# Antibody recognition of a Sinorhizobium DUF1476 protein

The target, a DUF1476 domain-containing protein from Sinorhizobium: MELTEREKALEERYILDFERSLRVRERRDSLFAGWAARALDRADATAYADEIADAGRAEAGDDDVLRKVLRDFESAGIPATREQLQEKMRALLFVAAEQLDAESTEARR

The starting antibody Fv, numbered sequentially along each chain: VH: QVQLQQPGTELVKPGASVKLSCKASGYTFTDYSMHWVKQRPGQGLEWIGHILFGDGFTNYNEKFKRMATLTVDKSSSTAYMQLSSLTSEDSAVYYCARYRITGGKLTVYWGQGTSVTVSS VL: EIQMTQTTSSLSASLGDRVTISCRASQDSDLGANWYQQKPDGTVKLLIYYRNNLASGVPSRFSGSGSGTDYSLTISNLEQEDIATYFCQQIHGGTVTFGGGTKLEIK

Predicted starting complex, target first:
């Protein structure tokens, strides 16, 4: 079955939007890992970022990241609620999107 | 070596406020949780709250929410707890404690405590 | 709200004894409990974290255990320096709660 020109354009935009959404979430998780590693006083911030990235690729995605950080905070004696961490992740999603947009603009220069 | 420095004593009048300090020294640190704990003479430990240095992320024991305020000064590595509207029941030793995880092992550093006496 | 109960407020034992201090939480926690020692001079240190992990520099005669809501601190081969008050603690969500403490004295 052949797609119309309109259908091909919509499909391409969907693929690009999906790819951007993955990059934004990946950047968000990197920012969240950096923040969490500082709070945990981890000397191995790169290793912690890898742990977060691995959790984000697991079946439950964002929920696995939240559970990991919450457990790590509680184990380190940092009181936290799931709601506080979820709000932090949500705030960092916007930061990640802004950073990626700025990088795209800088690259066109 | 991490050290937490607290003033030894504070004398305050009933109804006044006091701002207790806890200065961290040793390694250069970016962020960690600082806890505050109350102990009345001859009694147990009672958690007041905690604050993250780098983020201002805070949680309070509900009992202390209306009288305690936790803040930090990152430039001096000093955590503060302000206690307001003090009564004789607030006479206690107040500890700061810092939690740190290294290689999967938890370490907790305690200050020596500040003895607050509320009297006329 | 989480409560940590140490029903024994004071305990006497002889040098060389094996002592167990109990703590019960009002809510189950996967992380379990931490245990702290407060010496008579007011000095506080961590003994056991996350149920049964021995803190750095703590003698191996100290051990922790527990399941569900019941936690224990065991001191084997009791020594004079173990005169102290022992507190359990749980971190659960945004709340930290200490037990009432158990004062250990040597006969």

All structures and effects on binding described here were computed, not measured.

## Step 1. Heavy-chain S33V/N59D/Y99D

Given heavy-chain S33V/N59D/Y99D, the variant was expected to bind far more weakly than the starting design. N59, in CDR-H2, had hydrogen-bonded to target Q84 and the P79 backbone, while S33 and Y99 had made no lasting contact. Aspartate cannot donate a hydrogen bond as asparagine does, a possible cost, but the variant could not be placed reliably and the cause remained open.

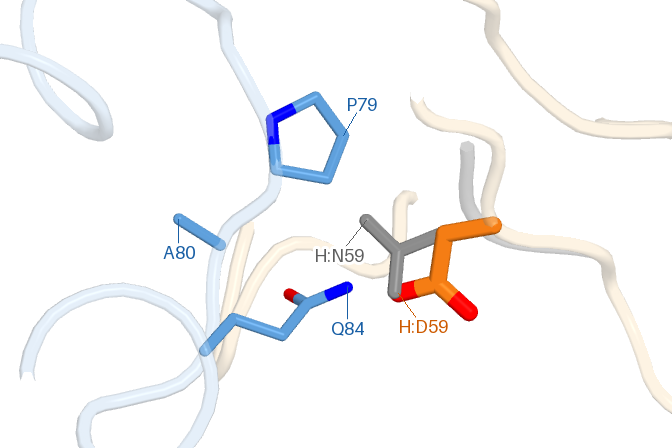
Heavy-chain N59D overlaid on the earlier pose near target P79, A80 and Q84, with the old side chain gray, the new one orange and target residues blue. The close-ups each come from a single predicted structure, whose polar contacts are dashed; the text goes by what most predictions agree on, which may be fewer bonds.

## Step 2. Heavy-chain D31S/F53P/F57K

The change was heavy-chain D31S/F53P/F57K, and the predicted hold on the target became much looser. D31 had formed a salt bridge with target R38, and F57 had rested against W35, A80 and Q84. No dependable pose emerged. Losing the charge pair or the aromatic ring could have mattered, as could a proline constraining CDR-H2.

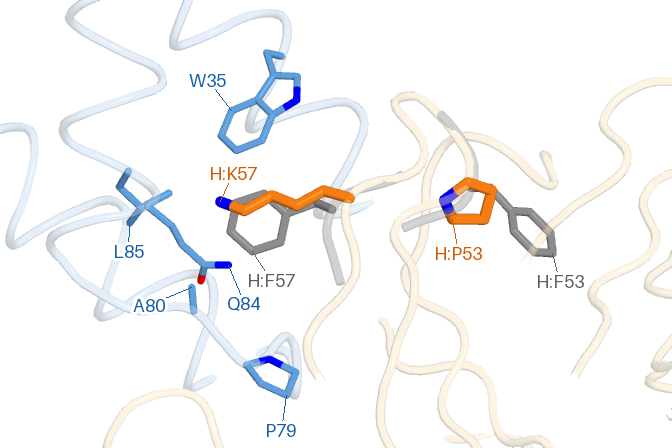
Heavy-chain F57K and F53P overlaid on the earlier pose near target W35, A80 and Q84.

## Step 3. Heavy-chain N59V/T102I

For heavy-chain N59V/T102I, the computed verdict was greatly improved binding. V59 gave up both of the asparagine's hydrogen bonds and packed against target Q84, while I102, in CDR-H3, only grazed D41. Heavy-chain W47 gained contact with P79, and R100 lost its salt bridge to D41. Nonpolar packing around P79 may have helped, though neither substitution was tested alone. This variant became the running best.

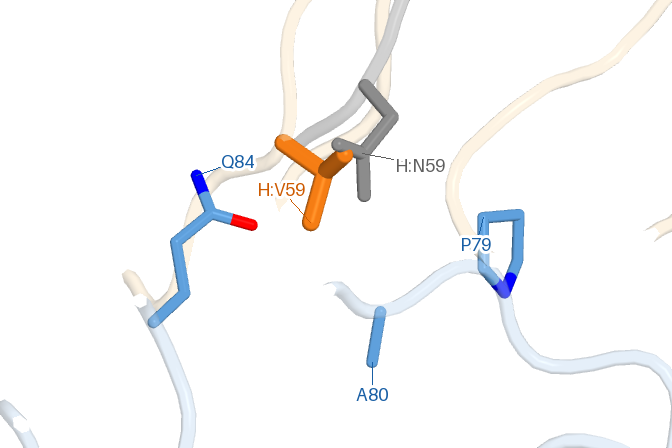
Heavy-chain N59V beside target P79, A80 and Q84.

## Step 4. Heavy-chain D31W/H50G, light-chain G93V

With heavy-chain D31W/H50G and light-chain G93V, predicted affinity declined sharply. D31 had paired with target R38, H50 had both packed against P79 and hydrogen-bonded to its backbone, and G93 had brushed E74, P79 and A80. Removing the histidine plausibly left P79 poorly supported, but the new pose was too uncertain to confirm this.

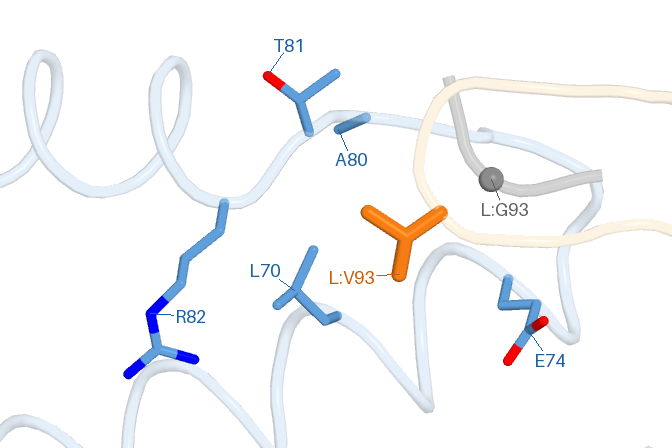
Light-chain G93V near target E74, A80 and T81.

## Step 5. Heavy-chain I101K

In the heavy-chain I101K variant, the modelled interaction was preserved. Both side chains lay against target A76, suggesting that lysine's hydrocarbon stem could stand in for isoleucine at this small CDR-H3 contact. The running best kept I101.

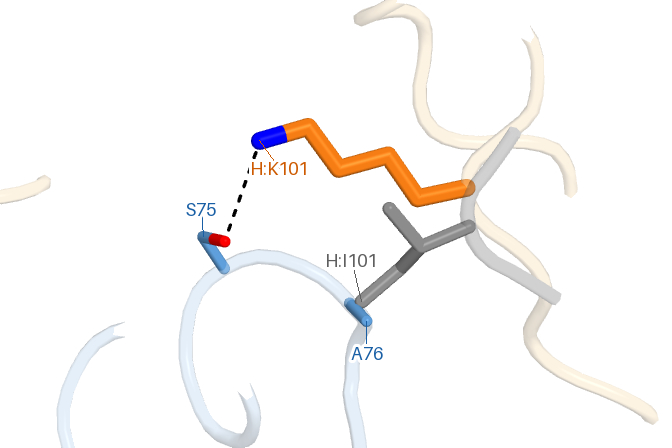
Heavy-chain I101K near target S75 and A76, with the old binder overlaid on the new pose.

## Step 6. Heavy-chain F57V/I102Y

When heavy-chain F57V/I102Y was applied, predicted binding went down steeply. F57 had covered target W35, A80, Q84 and L85, a surface probably too broad for valine, whereas I102 had scarcely reached D41. As in step 2, loss of the ring coincided with loss of a reliable pose, although the tyrosine may also have contributed.

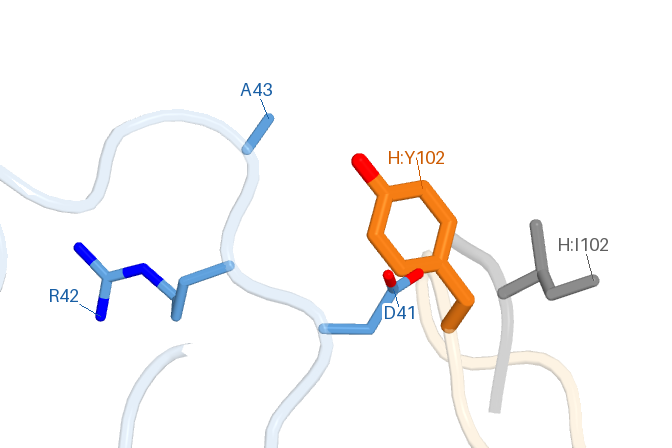
Heavy-chain I102Y overlaid on the earlier pose near target D41, R42 and A43.

## Step 7. Heavy-chain D31Q/L52V, light-chain L31T

Given heavy-chain D31Q/L52V and light-chain L31T, the variant was expected to roughly equal the running best. Q31 lost the salt bridge but packed against target R38 and A39, and position 52 shifted from W35 to A39. Light-chain position 31 went from packing on S75 to skimming E74. The R38 salt bridge thus seemed dispensable here, perhaps offset by a new one between heavy-chain R98 and target D41. The substitutions were not kept.

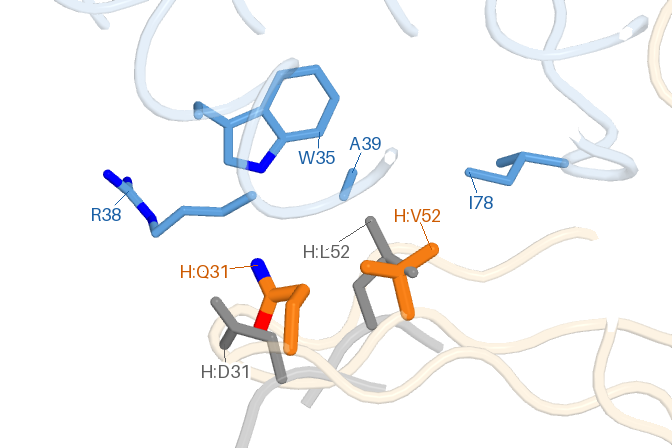
Heavy-chain D31Q and L52V near target W35, R38, A39 and I78.

## Step 8. Heavy-chain G54F

The change was heavy-chain G54F, and the predicted hold became tighter. The CDR-H2 glycine had made no persistent contact, but phenylalanine lay against target W35, R38 and A39. The ring probably helped by covering a helical patch of indole, arginine stem and methyl group. Nearby, heavy-chain H50 traded its P79 hydrogen bond for packing on I78, and H35 gained a bond to the G77 backbone. F54 joined the running best.

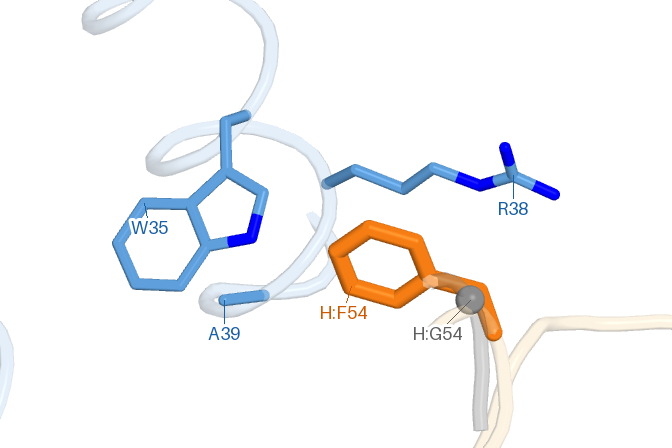
Heavy-chain G54F beside target W35, R38 and A39.

## Step 9. Heavy-chain T58A/Y99V, light-chain Y50L

For heavy-chain T58A/Y99V with light-chain Y50L, the computed verdict was worsened binding. A58 retained the backbone hydrogen bond to target Q84, and V99 still met G77. In CDR-L2, L50 stayed against S75 but lacked the hydroxyl for tyrosine's bonds to the E74 and S75 backbone. Either that loss or the smaller residue at 99 could have contributed, and the running best was unchanged.

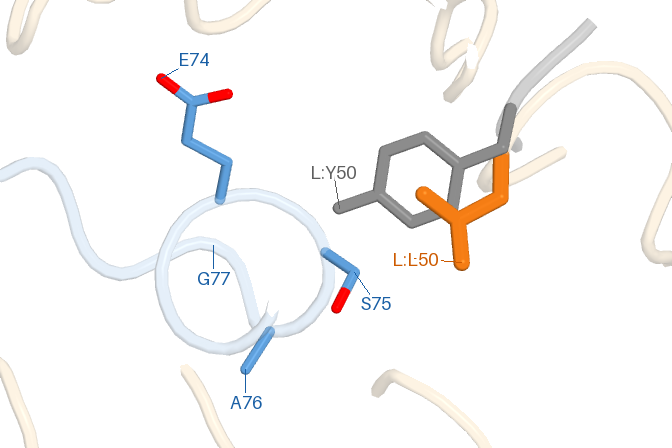
Light-chain Y50L near target E74, S75, A76 and G77.

## Step 10. Heavy-chain F57W

For the heavy-chain F57W variant, predicted affinity held steady. The indole kept contact with target W35 and Q84 and exchanged A80 for L85, while heavy-chain T58 lost its backbone bond to Q84. The site apparently accepted a larger aromatic ring without net benefit, and F57 stayed.

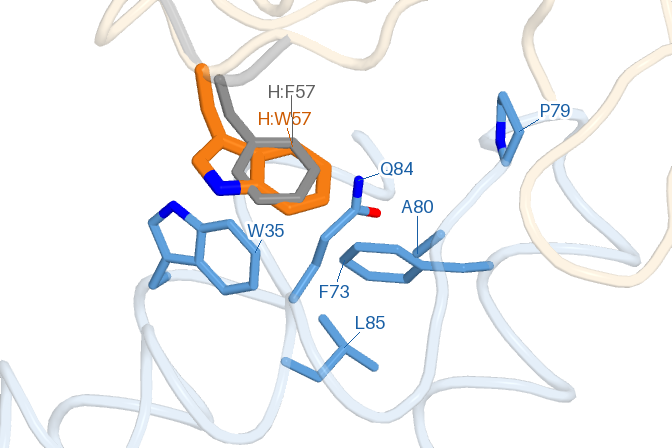
Heavy-chain F57W among target W35, A80, Q84 and L85.

## Step 11. Heavy-chain H35V, light-chain Y50Q

With heavy-chain H35V and light-chain Y50Q, the modelled interaction was greatly weakened. H35 had packed against target P79 and hydrogen-bonded to the G77 backbone, but the short, nonpolar valine hardly reached G77. Q50 lost the tyrosine's backbone bonds and only brushed S75. Thinning two neighbouring contacts at once probably explained the decline.

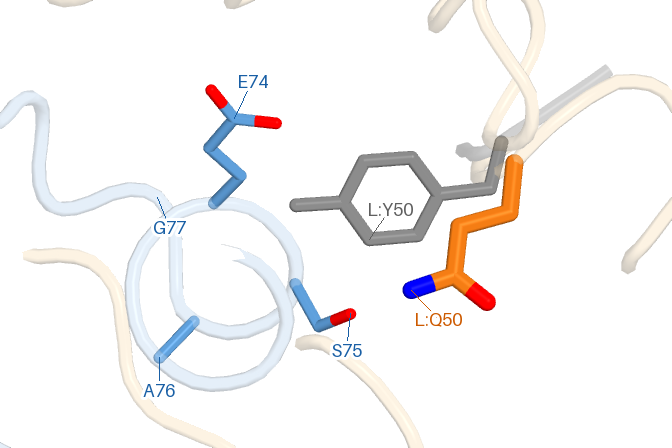
Light-chain Y50Q near target E74, S75, A76 and G77.

## Step 12. Light-chain L31Y

When light-chain L31Y was applied, predicted binding stayed flat. The CDR-L1 leucine had touched target R71, E74 and S75, whereas tyrosine lay over A76 and G77. Light-chain G93 gained a backbone bond with A80, and Y50 lost its bond to E74. Gains and losses seemed to cancel, and L31 remained.

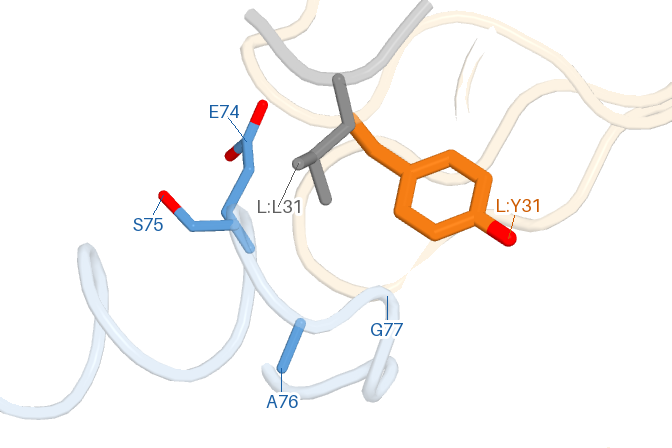
Light-chain L31Y near target E74, S75, A76 and G77, with the old binder overlaid on the new pose.

## Step 13. Heavy-chain Y99H, light-chain L31Q/G93N

Given heavy-chain Y99H and light-chain L31Q/G93N, the variant was expected to fall far short of the running best. H99 still packed against target G77, and N93 kept its backbone bond to E74. Q31 replaced the leucine's packing with a hydrogen bond to E74, while light-chain Y50 lost its contacts with E74 and S75. One exposed hydrogen bond was probably poor compensation.

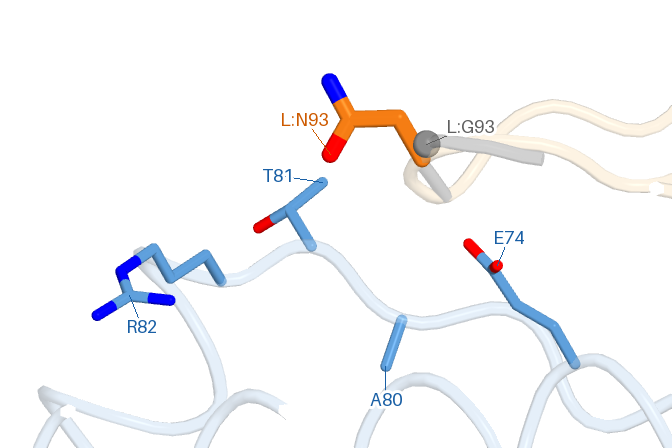
Light-chain G93N near target E74, A80, T81 and R82.

## Step 14. Light-chain G94V

The change was light-chain G94V, and the predicted hold became much looser. The CDR-L3 glycine had made a backbone-to-backbone hydrogen bond with target A80. Valine packed against A80 and T81 but lost that bond. Light-chain D30 also lost its salt bridge to R71, and L31 its packing on R71 and S75. The branched side chain presumably kept the two backbones apart, so the running best retained glycine.

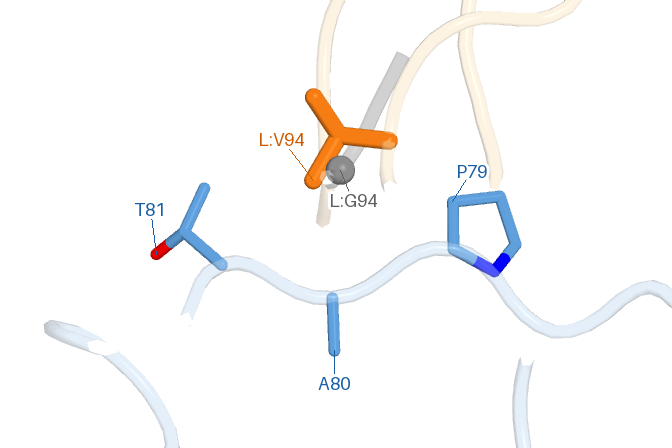
Light-chain G94V beside target P79, A80 and T81.

## Step 15. Heavy-chain S33N, light-chain G93N

For heavy-chain S33N with light-chain G93N, the computed verdict was steady binding. N33 made only glancing contact with target I78, and N93 preserved the backbone bond to E74. Asparagine therefore seemed tolerable at 93, pointing to the other substitutions as the likelier trouble in step 13. Neither asparagine was carried forward.

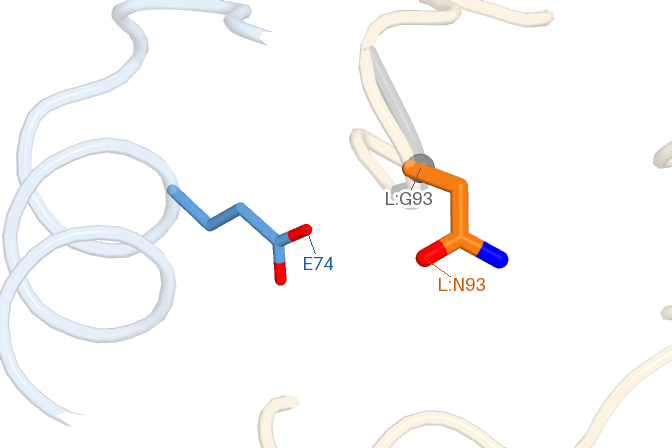
Light-chain G93N beside target E74.

## Step 16. Heavy-chain F54G/Y99M

For the heavy-chain F54G/Y99M variant, predicted affinity declined. Restoring glycine uncovered target W35, R38 and A39, and methionine scarcely touched G77, where tyrosine had packed. The result agreed with the value of F54 in step 8, although M99 may have added to the loss.

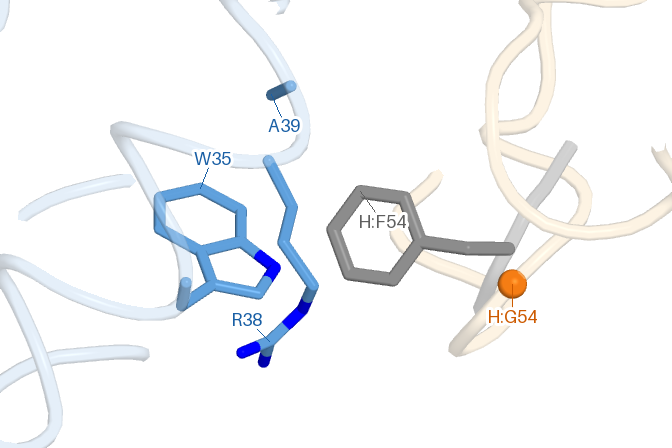
Heavy-chain F54G near target W35, R38 and A39.

## Step 17. Heavy-chain F54L/V59N/G103D

In the heavy-chain F54L/V59N/G103D variant, the modelled interaction was preserved. L54 covered the same three target residues as phenylalanine, suggesting that nonpolar bulk mattered more than aromaticity. N59 regained its hydrogen bonds to Q84 and the P79 backbone, and D103 found no regular partner. This cautioned against crediting step 3 to V59 alone. The running best stood.

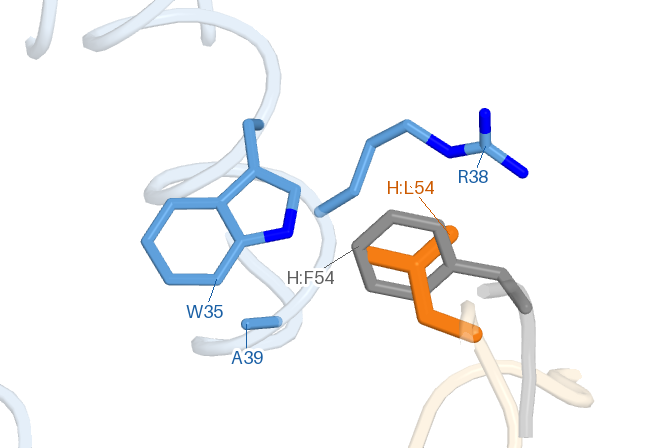
Heavy-chain F54L beside target W35, R38 and A39.

## Step 18. Heavy-chain F57W, light-chain L31Y/Y50N

When heavy-chain F57W and light-chain L31Y/Y50N were applied, predicted binding went up. W57 reached beyond the phenylalanine's contacts, packing against target W35, F73, A80, Q84, L85 and K88 and hydrogen-bonding to the Q84 backbone. Y31 covered A76 and G77, while N50 gave up the tyrosine's hold on E74 and S75. Heavy-chain T30 gained a hydrogen bond to R38, and H50 recovered its bond to P79.

F57W and L31Y had each been neutral alone. The smaller residue at light-chain 50 may have let the antibody settle so that the indole fitted more fully, but Y50N was never tested by itself. All three were kept.

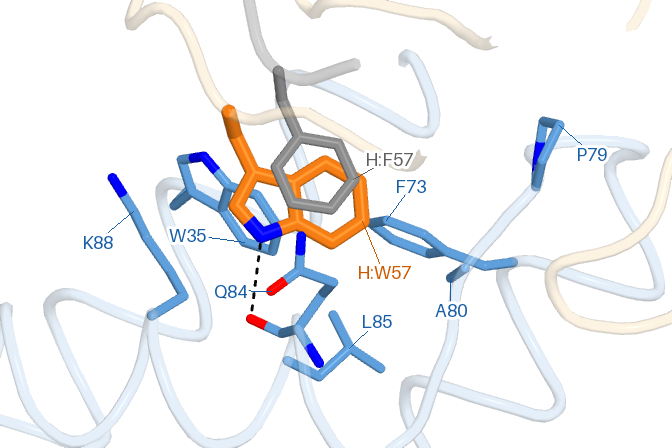
Heavy-chain F57W among target W35, F73, A80, Q84, L85 and K88.

## The resulting design

The best design overall carried heavy-chain G54F/F57W/N59V/T102I and light-chain L31Y/Y50N. It had a confidently modelled interface and was predicted to bind far better than the starting antibody.

Its sequence: VH: QVQLQQPGTELVKPGASVKLSCKASGYTFTDYSMHWVKQRPGQGLEWIGHILFFDGWTVYNEKFKRMATLTVDKSSSTAYMQLSSLTSEDSAVYYCARYRIIGGKLTVYWGQGTSVTVSS VL: EIQMTQTTSSLSASLGDRVTISCRASQDSDYGANWYQQKPDGTVKLLIYNRNNLASGVPSRFSGSGSGTDYSLTISNLEQEDIATYFCQQIHGGTVTFGGGTKLEIK

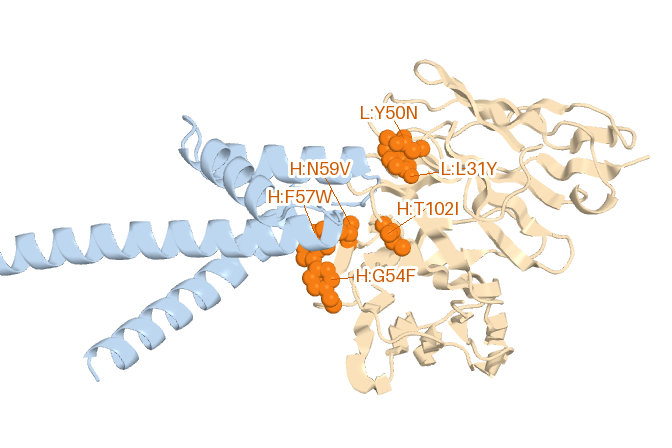
The final complex, with the target pale blue, the binder pale orange and side chains that differ from the start as orange spheres.

## What this target wants from a binder

The predictions favored large, hydrophobic CDR-H2 side chains on the target's helices. Heavy-chain 54 did best with phenylalanine, or apparently leucine, over W35 and R38. Heavy-chain 57 favored an aromatic ring spanning W35, A80 and Q84, with tryptophan reaching furthest alongside light-chain Y31 and N50. Heavy-chain D31 and D55 paired with target R38 and K88, although glutamine seemed acceptable at 31.

The target loop around P79 was held by a close enclosure of heavy-chain H35, W47 and H50 and light-chain I91 and V96. Beside it, the predictions favored glycine at light-chain 94 for backbone pairing with A80. Heavy-chain 59 and 101 and light-chain 93 appeared more permissive.

The clearest substitution to avoid was valine at light-chain 94. Shrinking heavy-chain H35, H50, F54 or F57 to glycine or valine, or replacing heavy-chain Y99, also accompanied weaker predicted binding, though always alongside other substitutions. Overall, the models favored covering the W35 patch while leaving room for the two backbones to meet at A80.